Side-chain replacements in a nanobody against a nuclear transport factor 2 family protein

The target is a nuclear transport factor 2 family protein from Henriciella.

Target sequence: MPQFPQLWEIEKQLWTGPAEDYDKLMAENCVMVFPLPAGILSRDAIIETVKMAPRWDDVEIDSVSEIQSSETTVTLAYVGRGLKGSDTYEAYCSSTYVCTDGDWRIVQHQQTPA

Starting nanobody, numbered sequentially along the chain: EVQLVESGGGVVQPGRSLRLSCAASGFTVSDYYMHWVRQAPGKGLEWIGNIDPEGNTKYNPSLKSLVTISRDDSTNTLYLQMNSLRAEDTAIYYCARGSKDSDQSSNLHGGIKYWGKGTLVTVSS

Folding the sequences together gives this model.
């Protein structure tokens, strides 16, 4: 049983949900690191990119790890599989969440394609 | 070996037109969804459009009136025609191989495995 089930729900929501979810769930200084050519994207660039593209229909999450480095900081590591039609995409992923006043927000995400 | 090589970039004046090419080898372009994508300095990836195996095109609504994607199957080459270029069109332009049977424009963040190196277009103001 995961210690932070709410963070895994946020993780799935960020794979499949619309850009409005990112605006609510990202910290102000969030960065995400994607394979080239996207590379390192800041908050506004992430939202801009999500607005212009269809989202994954579903995501499968396996091989999970939770690392709590402080009362307010948790890093998730996992294998994510995005599903869209007959296509699949698999990546080794990490995401870091910070809690401020009871609200968890993502500050970091990285994908390494399998 | 799958390769995609973009060409035709350079410095152009606002209002001019430019045609970019993507030479493909190691696969047949008409078997796949083929995409054009661009990235302006400091910005995220912006999907321009694609062409499916049947030759149907689909475009980013914000760019639809300015761009045309075509394909020459005899030369295995994908093209992007851009008209009425503006300073905000300054970017690195990439072609990318999608899947055989679905539109994967949402895969710009790592779902598309095969990308060209890109060609730089600079529109001077």
């Amino acid at each position: 049983m995961p210690q932070f089930p709410q963070l895994w729900e946020i993780e799935k929501q960020l794979w499949t949900g619309p850009a409005e979810d990112y605006d609510k769930l990202m910290a102000e200084n969030c960065v995400m690191v994607f394979p080239l050519p996207a590379g390192i994207l800041s908050r506004d660039a992430i939202i801009e990119t999500v607005k212009m593209a269809p989202r994954w229909d579903d995501v499968e999450i396996d091989s999970v790890s939770e690392i709590q480095s402080s009362e307010t900081t948790v890093t998730l590591a996992y294998v994510g599989r995005g599903l869209k039609g007959s296509d699949t995409y698999e990546a080794y992923c990490s995401s870091t969440y910070v809690c401020t006043d009871g609200d968890w927000r993502i500050v970091q995400h990285q994908q390494t394609p399998a | 070996e799958v390769q995609l090589v973009e060409s035709g970039g350079g410095v152009v004046q606002p209002g001019r037109s430019l045609r970019l090419s993507c030479a493909a080898s190691g696969f047949t372009v008409s078997d796949y969804y083929m995409h054009w994508v661009r990235q302006a300095p400091g910005k995220g990836l912006e999907w321009i459009g694609n062409i499916d195996p049947e030759g149907n095109t689909k475009y980013n609504p914000s760019l639809k009136s300015l761009v045309t994607i075509s394909r020459d199957d005899s030369t295995n080459t994908l093209y992007l025609q851009m008209n009425s270029l503006r300073a905000e069109d300054t970017a690195i332009y990439y072609c990318a191989r999608g899947s055989k049977d679905s539109d994967q424009s949402s895969n710009l963040h790592g779902g598309i495995k095969y990308w060209g190196k890109g060609t730089l277009v600079t529109v001077s103001s």

Every gain, loss and neutral result below is a computational estimate, as is every structure, and none has been measured.

Problem: Ser99, in the nanobody's CDR3 loop, hydrogen-bonds to target Asp87. How does Ser99→Thr compare with the starting design?

Solution: Predicted binding is essentially unchanged. Thr99 rests against Asp87 without the hydrogen bond, which suggests that this bond is not critical. The starting design remains the current lead.

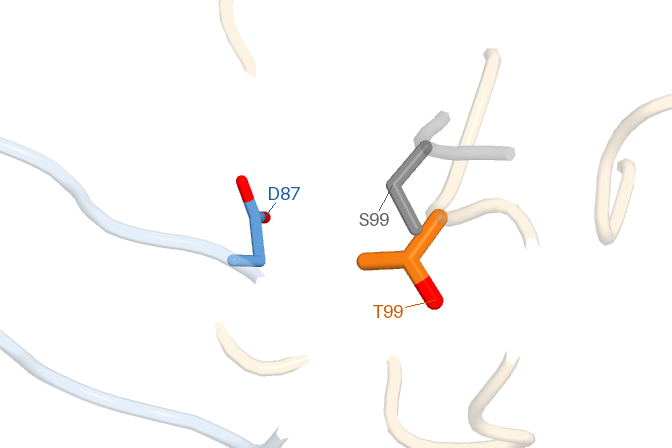
Ser99→Thr beside target Asp87, with the old side chain in gray, the new one in orange and the target in blue. Only one of the repeated predictions is pictured each time, with dashes for its possible hydrogen bonds; a bond that most other predictions lack is treated as absent in the text.

Problem: Gly110 in CDR3 only grazes target Pro35 and Tyr89. What does Gly110→Gln do?

Solution: The variant comes out about level in the prediction and is not kept. Gln110 lies against target Tyr89 and Gln111 and hydrogen-bonds to both, while binder Asn107 gains a hydrogen bond to target Arg55. The added contacts do not explain the lack of change.

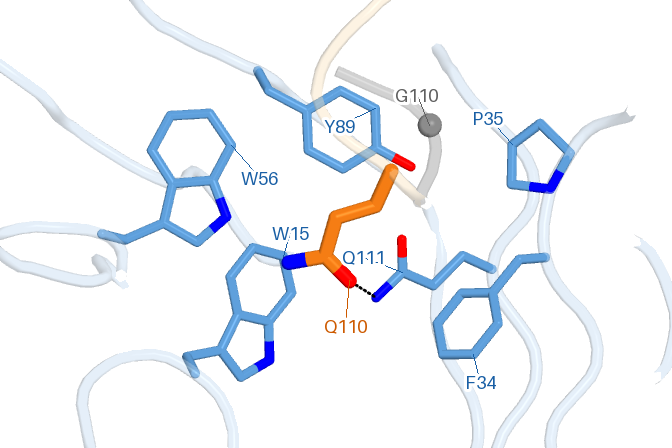
Gly110→Gln with target Trp15, Phe34, Pro35, Trp56, Tyr89 and Gln111.

Problem: Ser99→Asn puts an amide in place of the binder hydroxyl that bonds to target Asp87. How does it fare?

Solution: Predicted affinity holds about steady, and serine stays. Asn99 both touches Asp87 and hydrogen-bonds to it, so the position seems to accept various small polar side chains.

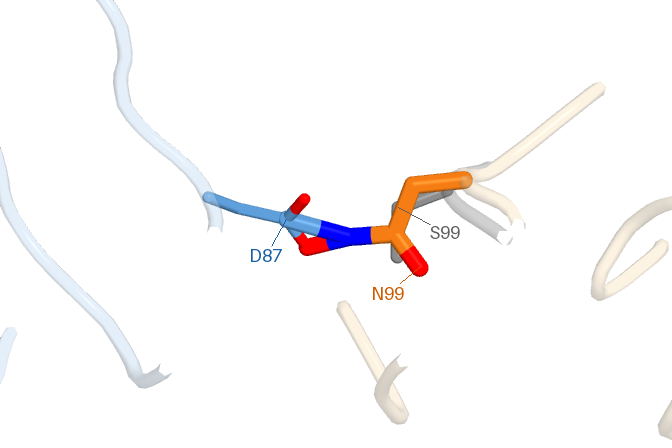
Ser99→Asn beside target Asp87.

Problem: Asn107 in CDR3 leans on target Trp56. What follows from Asn107→Ile?

Solution: Predicted binding is improved, and this variant becomes the current lead. Ile107 sits against target Thr49 instead. Binder Ser106 gains a hydrogen bond to target Arg55, and binder Leu108 now meets target Phe34 and Thr49. A hydrophobic side chain probably suits the methyl group of Thr49 and helps seat the neighboring stretch of loop.

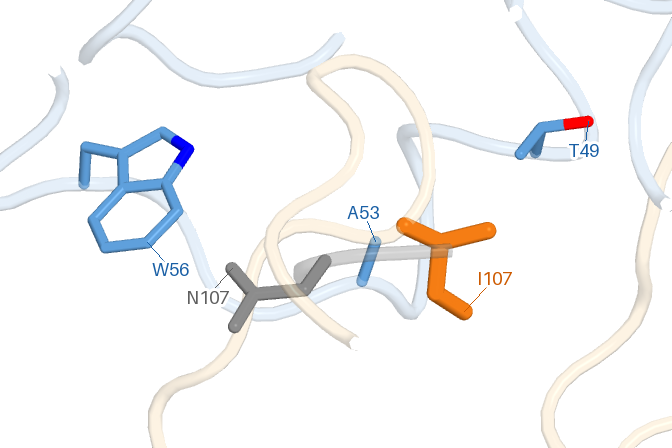
Asn107→Ile with target Thr49, Ala53 and Trp56.

Problem: In the current lead, Gly110 lightly brushes target Tyr89 and Gln111. What is the effect of Gly110→Tyr?

Solution: Predicted affinity falls sharply, so glycine stays. The complex cannot be modelled reliably, leaving no contacts to interpret. One possibility is that a rigid ring cannot fit where the flexible glutamine did.

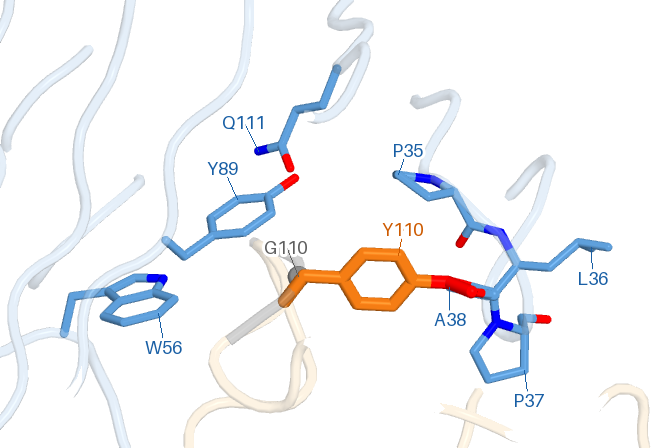
Gly110→Tyr amid target residues including Pro35, Pro37, Trp56, Tyr89 and Gln111.

Problem: Gly110→Val places a compact, branched side chain at the same binder position, near target Tyr89 and Gln111. Where does it rank?

Solution: It comes out far behind in the prediction and is dropped. No dependable binding geometry emerges. Size alone is an unlikely cause, since the larger glutamine is tolerated in the starting design, but branching next to the backbone may restrict the loop's shape.

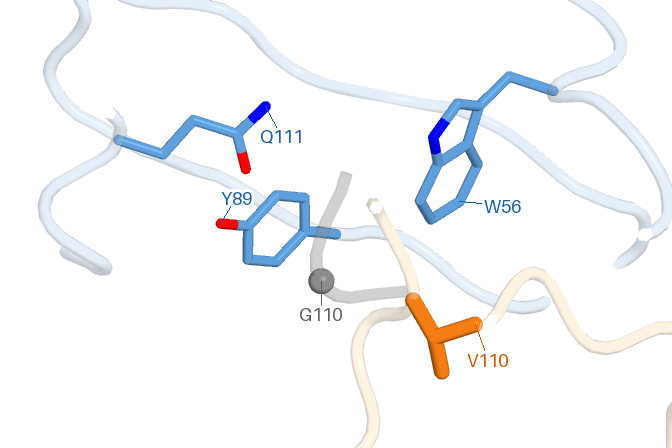
Gly110→Val with target Trp56, Tyr89 and Gln111.

Problem: In CDR3, Asp101 scarcely reaches target Ser86, and Gln104 lies along target Lys84. What happens with Asp101→Thr + Gln104→Val?

Solution: Predicted affinity rises, and both replacements join Ile107 in the current lead. Thr101 hydrogen-bonds to Ser86, while Val104 keeps the Lys84 contact and adds target Trp56. Removing a negative charge near target Asp87 may help, as may setting a nonpolar group against the tryptophan ring. Neither replacement is tested alone, so the credit cannot be divided.

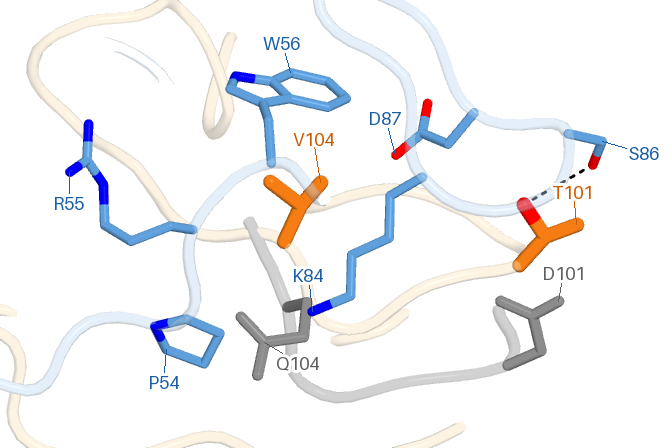
Asp101→Thr + Gln104→Val with target Pro54, Arg55, Trp56, Lys84, Ser86 and Asp87.

Problem: Binder Gly110 still makes only glancing contact with target Tyr89 and Gln111. How does Gly110→Phe perform in this setting?

Solution: Predicted binding is greatly reduced, and the current lead stands. The nanobody's placement is too uncertain to show why. Because phenylalanine behaves like tyrosine, the ring seems a likelier obstacle than tyrosine's hydroxyl.

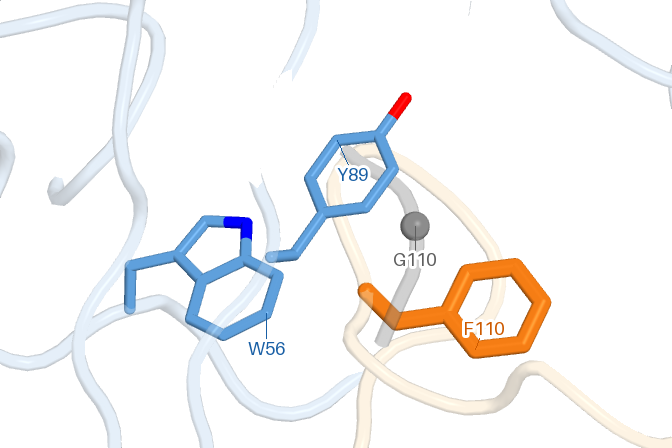
Gly110→Phe with target Trp56 and Tyr89.

Problem: Ser102 in CDR3 hydrogen-bonds to target Asp87. His109, in the same loop, nestles against target Trp15, Trp56 and Tyr89, with hydrogen bonds to target Arg55 and Gln111 and a backbone bond to Trp56. What comes of Ser102→Asp + His109→Val?

Solution: The pair comes out far behind in the prediction, and neither is kept. Asp102 puts a negative charge close to that of Asp87, and Val109 contacts target Phe34 and Thr49 as the nanobody shifts. Binder Pro61 leaves target Met52, binder Thr101 loses its bond to target Ser86, and the salt bridge from binder Asp103 to target Lys84 breaks. Charge repulsion, loss of the histidine's contacts, or both could be responsible.

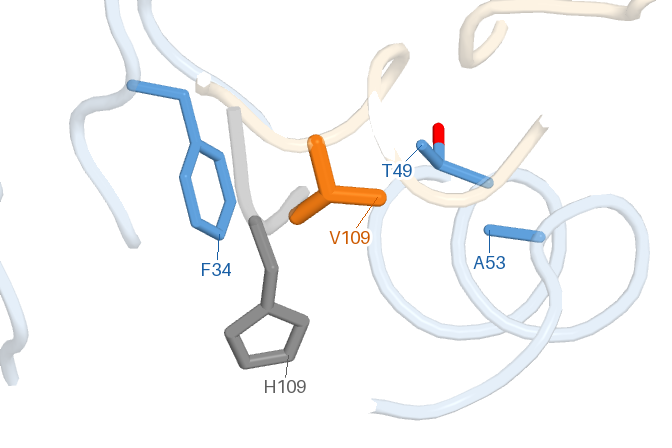
His109→Val with target Phe34, Thr49 and Ala53, the earlier binder superimposed on the new pose.

Problem: Ser102→Arg exchanges the binder's small hydrogen-bonding partner of target Asp87 for a long, positively charged one. What is the result?

Solution: Predicted affinity falls steeply, and serine is retained. There is no trustworthy model of this complex. Although arginine could in principle pair with Asp87, it may be too large here, or be repelled by nearby target Lys84.

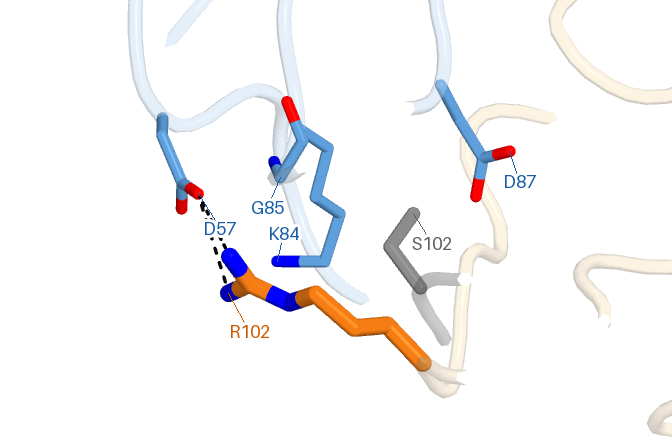
Ser102→Arg with target Asp57, Lys84, Gly85 and Asp87.

Problem: Ser105 in CDR3 makes marginal contact with target Ala53 and Pro54. How does Ser105→Ala compare with the current lead?

Solution: It comes out ahead in the prediction and is carried forward. Ala105 settles against Pro54, and their backbones form a hydrogen bond. Shedding the hydroxyl plausibly lets the loop approach this nonpolar patch closely enough for the main chains to pair.

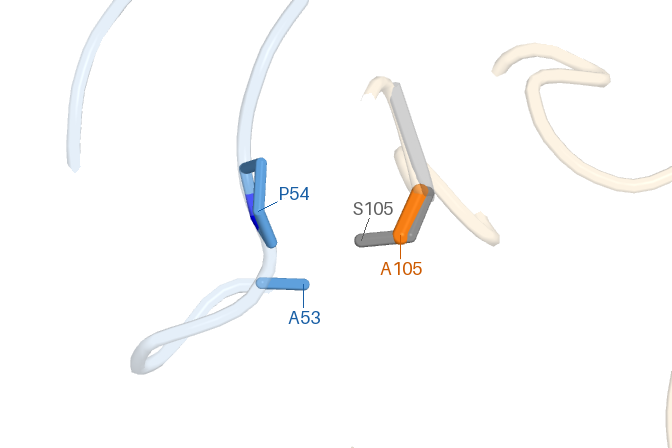
Ser105→Ala with target Ala53 and Pro54.

Problem: Binder Ser102 now rests against target Lys84. What does Ser102→Tyr do?

Solution: Predicted binding is much reduced, and the variant is set aside. Its position on the target is unresolved, so contacts offer no explanation. Taken with the aspartate and arginine variants, it suggests that position 102 prefers a side chain both small and uncharged.

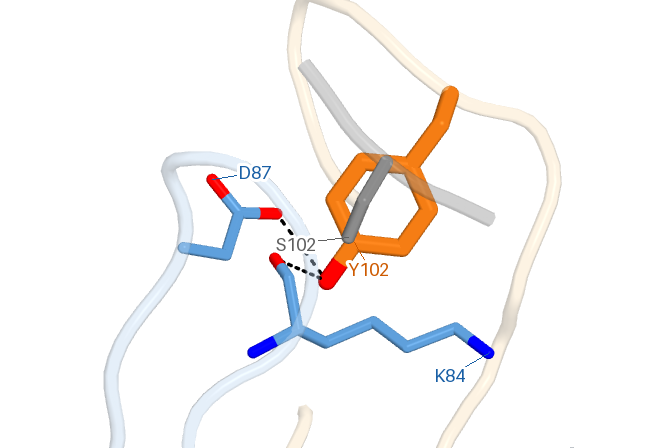
Ser102→Tyr with target Lys84 and Asp87.

Problem: Val104 in CDR3 contacts target Trp56 and Lys84. How does Val104→Lys fare?

Solution: The variant lands far behind in the prediction, so valine stays. Lys104 touches target Pro54 instead of either former partner. Binder His109 gains contact with target Phe34 and Trp56, but binder Trp47 loses target Ala53 and Pro54, and binder Asp103 also leaves Pro54. A positive charge beside Lys84 probably pushes the side chain away and disturbs the surrounding fit.

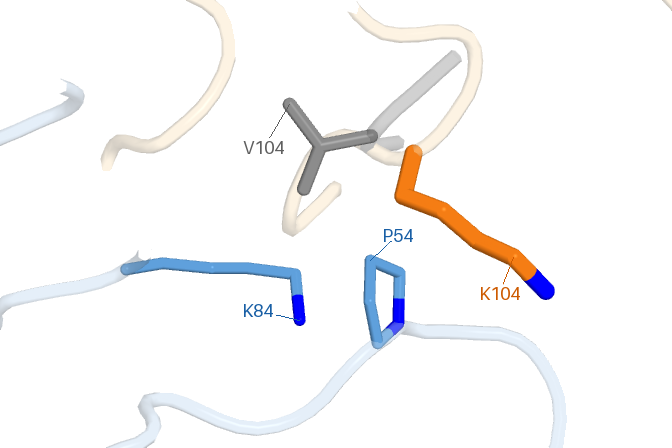
Val104→Lys with target Pro54 and Lys84, the earlier binder superimposed on the new pose.

Problem: Ile107 in CDR3 sits against target Thr49. What happens when Ile107→Leu moves the side chain's branch point outward?

Solution: Predicted affinity rises, making this the current lead. Leu107 keeps Thr49 and also reaches target Ala53. Binder Leu45, Trp47 and Val104 gain contact with target Thr49, Met52 and Asp87, respectively, although binder Ala105 loses its packing against target Pro54. Leucine and isoleucine are the same size, so the gain likely reflects shape.

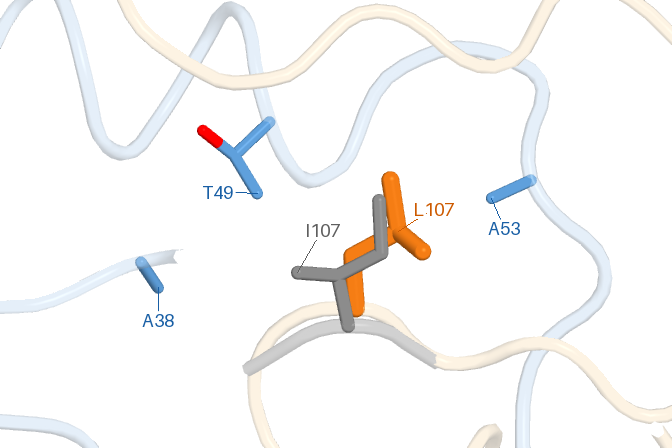
Ile107→Leu with target Ala38, Thr49 and Ala53.

Problem: Binder His109 now lies against target Trp15 and Tyr89, with a backbone hydrogen bond to target Trp56. What is the effect of His109→Leu?

Solution: Predicted binding is sharply reduced, and histidine stays. Leu109 keeps the backbone bond and touches Trp15 and Trp56, but not Tyr89. Binder Leu108 parts from target Tyr22, and binder Lys113 loses its hydrogen bond to the backbone of target Thr88. This aromatic pocket seems to want more than hydrophobic bulk, perhaps a flat ring with polar atoms.

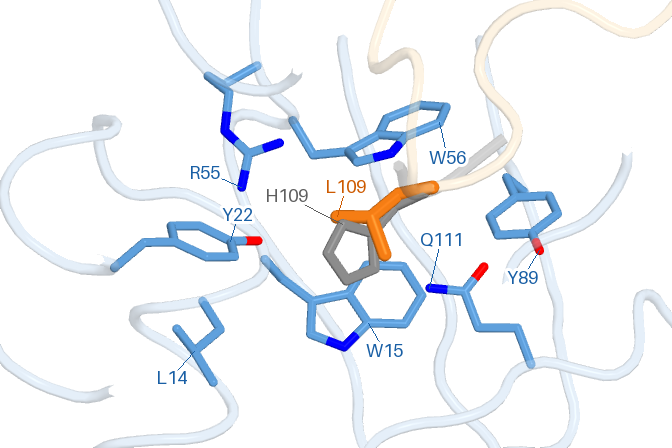
His109→Leu with target Leu14, Trp15, Tyr22, Arg55, Trp56, Tyr89 and Gln111.

Problem: His109→Phe puts a nonpolar ring where the binder's histidine meets target Trp15 and Tyr89. How does this variant rank?

Solution: It comes out behind in the prediction, though by less than the leucine variant, and is not kept. Phe109 retains the backbone bond to target Trp56 and contacts target Leu14, Trp15, Gln111 and the target's own His109, but not Tyr89. Binder Leu108 trades target Tyr22 for Ile46, binder Trp47 leaves target Met52, and binder Lys113 again loses its bond to target Thr88. A ring may recover part of the fit, with histidine's smaller size or polarity supplying the rest.

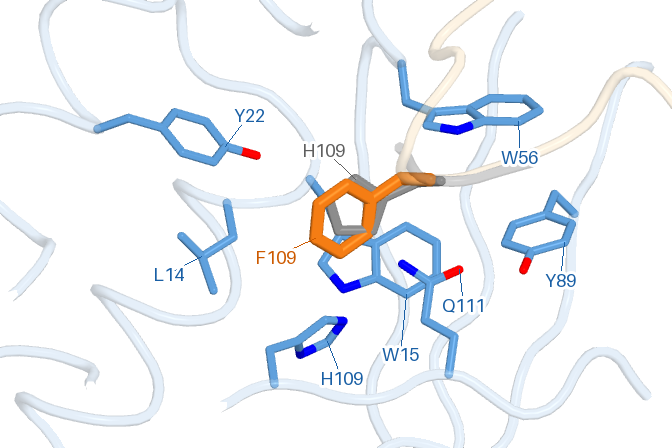
Binder His109→Phe with target Leu14, Trp15, Tyr22, Trp56, Tyr89, His109 and Gln111.

The best design overall carries Asp101→Thr + Gln104→Val + Ser105→Ala + Asn107→Leu. It comes out far ahead of the starting design in the prediction, and its interface is modelled with confidence.

Final sequence: EVQLVESGGGVVQPGRSLRLSCAASGFTVSDYYMHWVRQAPGKGLEWIGNIDPEGNTKYNPSLKSLVTISRDDSTNTLYLQMNSLRAEDTAIYYCARGSKTSDVASLLHGGIKYWGKGTLVTVSS

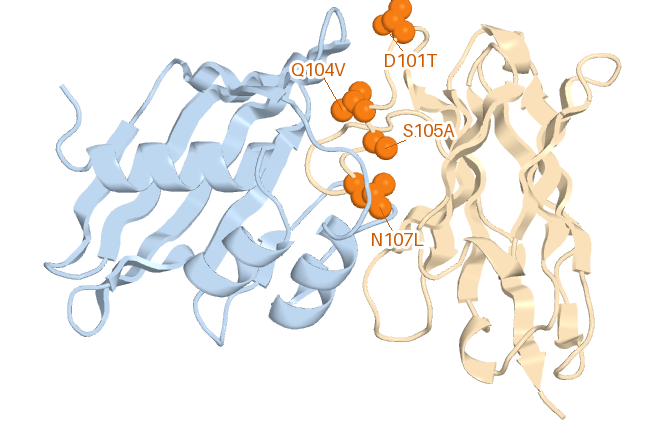
The whole final complex, with the target in pale blue, the binder in pale orange and the side chains that differ from the start as orange spheres.

The predictions favor a binder whose CDR3 lays nonpolar side chains of suitable shape on the target. Binder Val104 meets target Trp56 and Lys84, Ala105 pairs with the backbone of target Pro54, and Leu107 covers target Thr49 and Ala53. Binder Leu108 reaches target Tyr22, Phe34, Thr49 and Val50. At binder position 109, beside target Trp15 and Tyr89, histidine is preferred over the alternatives tried. The framework extends this surface, with Leu45, Tyr94 and Trp115 around target Pro37, and Trp47 along target Met52 to Pro54.

Near target Asp87, the predictions favor small, neutral hydrogen-bonding residues at binder positions 99, 101 and 102, with some freedom at 99, while binder Asp103 forms a salt bridge to target Lys84. They disfavor bulky and probably charged side chains at binder position 102, lysine at 104, and purely hydrophobic substitutes for histidine at 109. At position 110 they accept glycine, or glutamine in the starting design, and weigh heavily against valine and aromatic rings.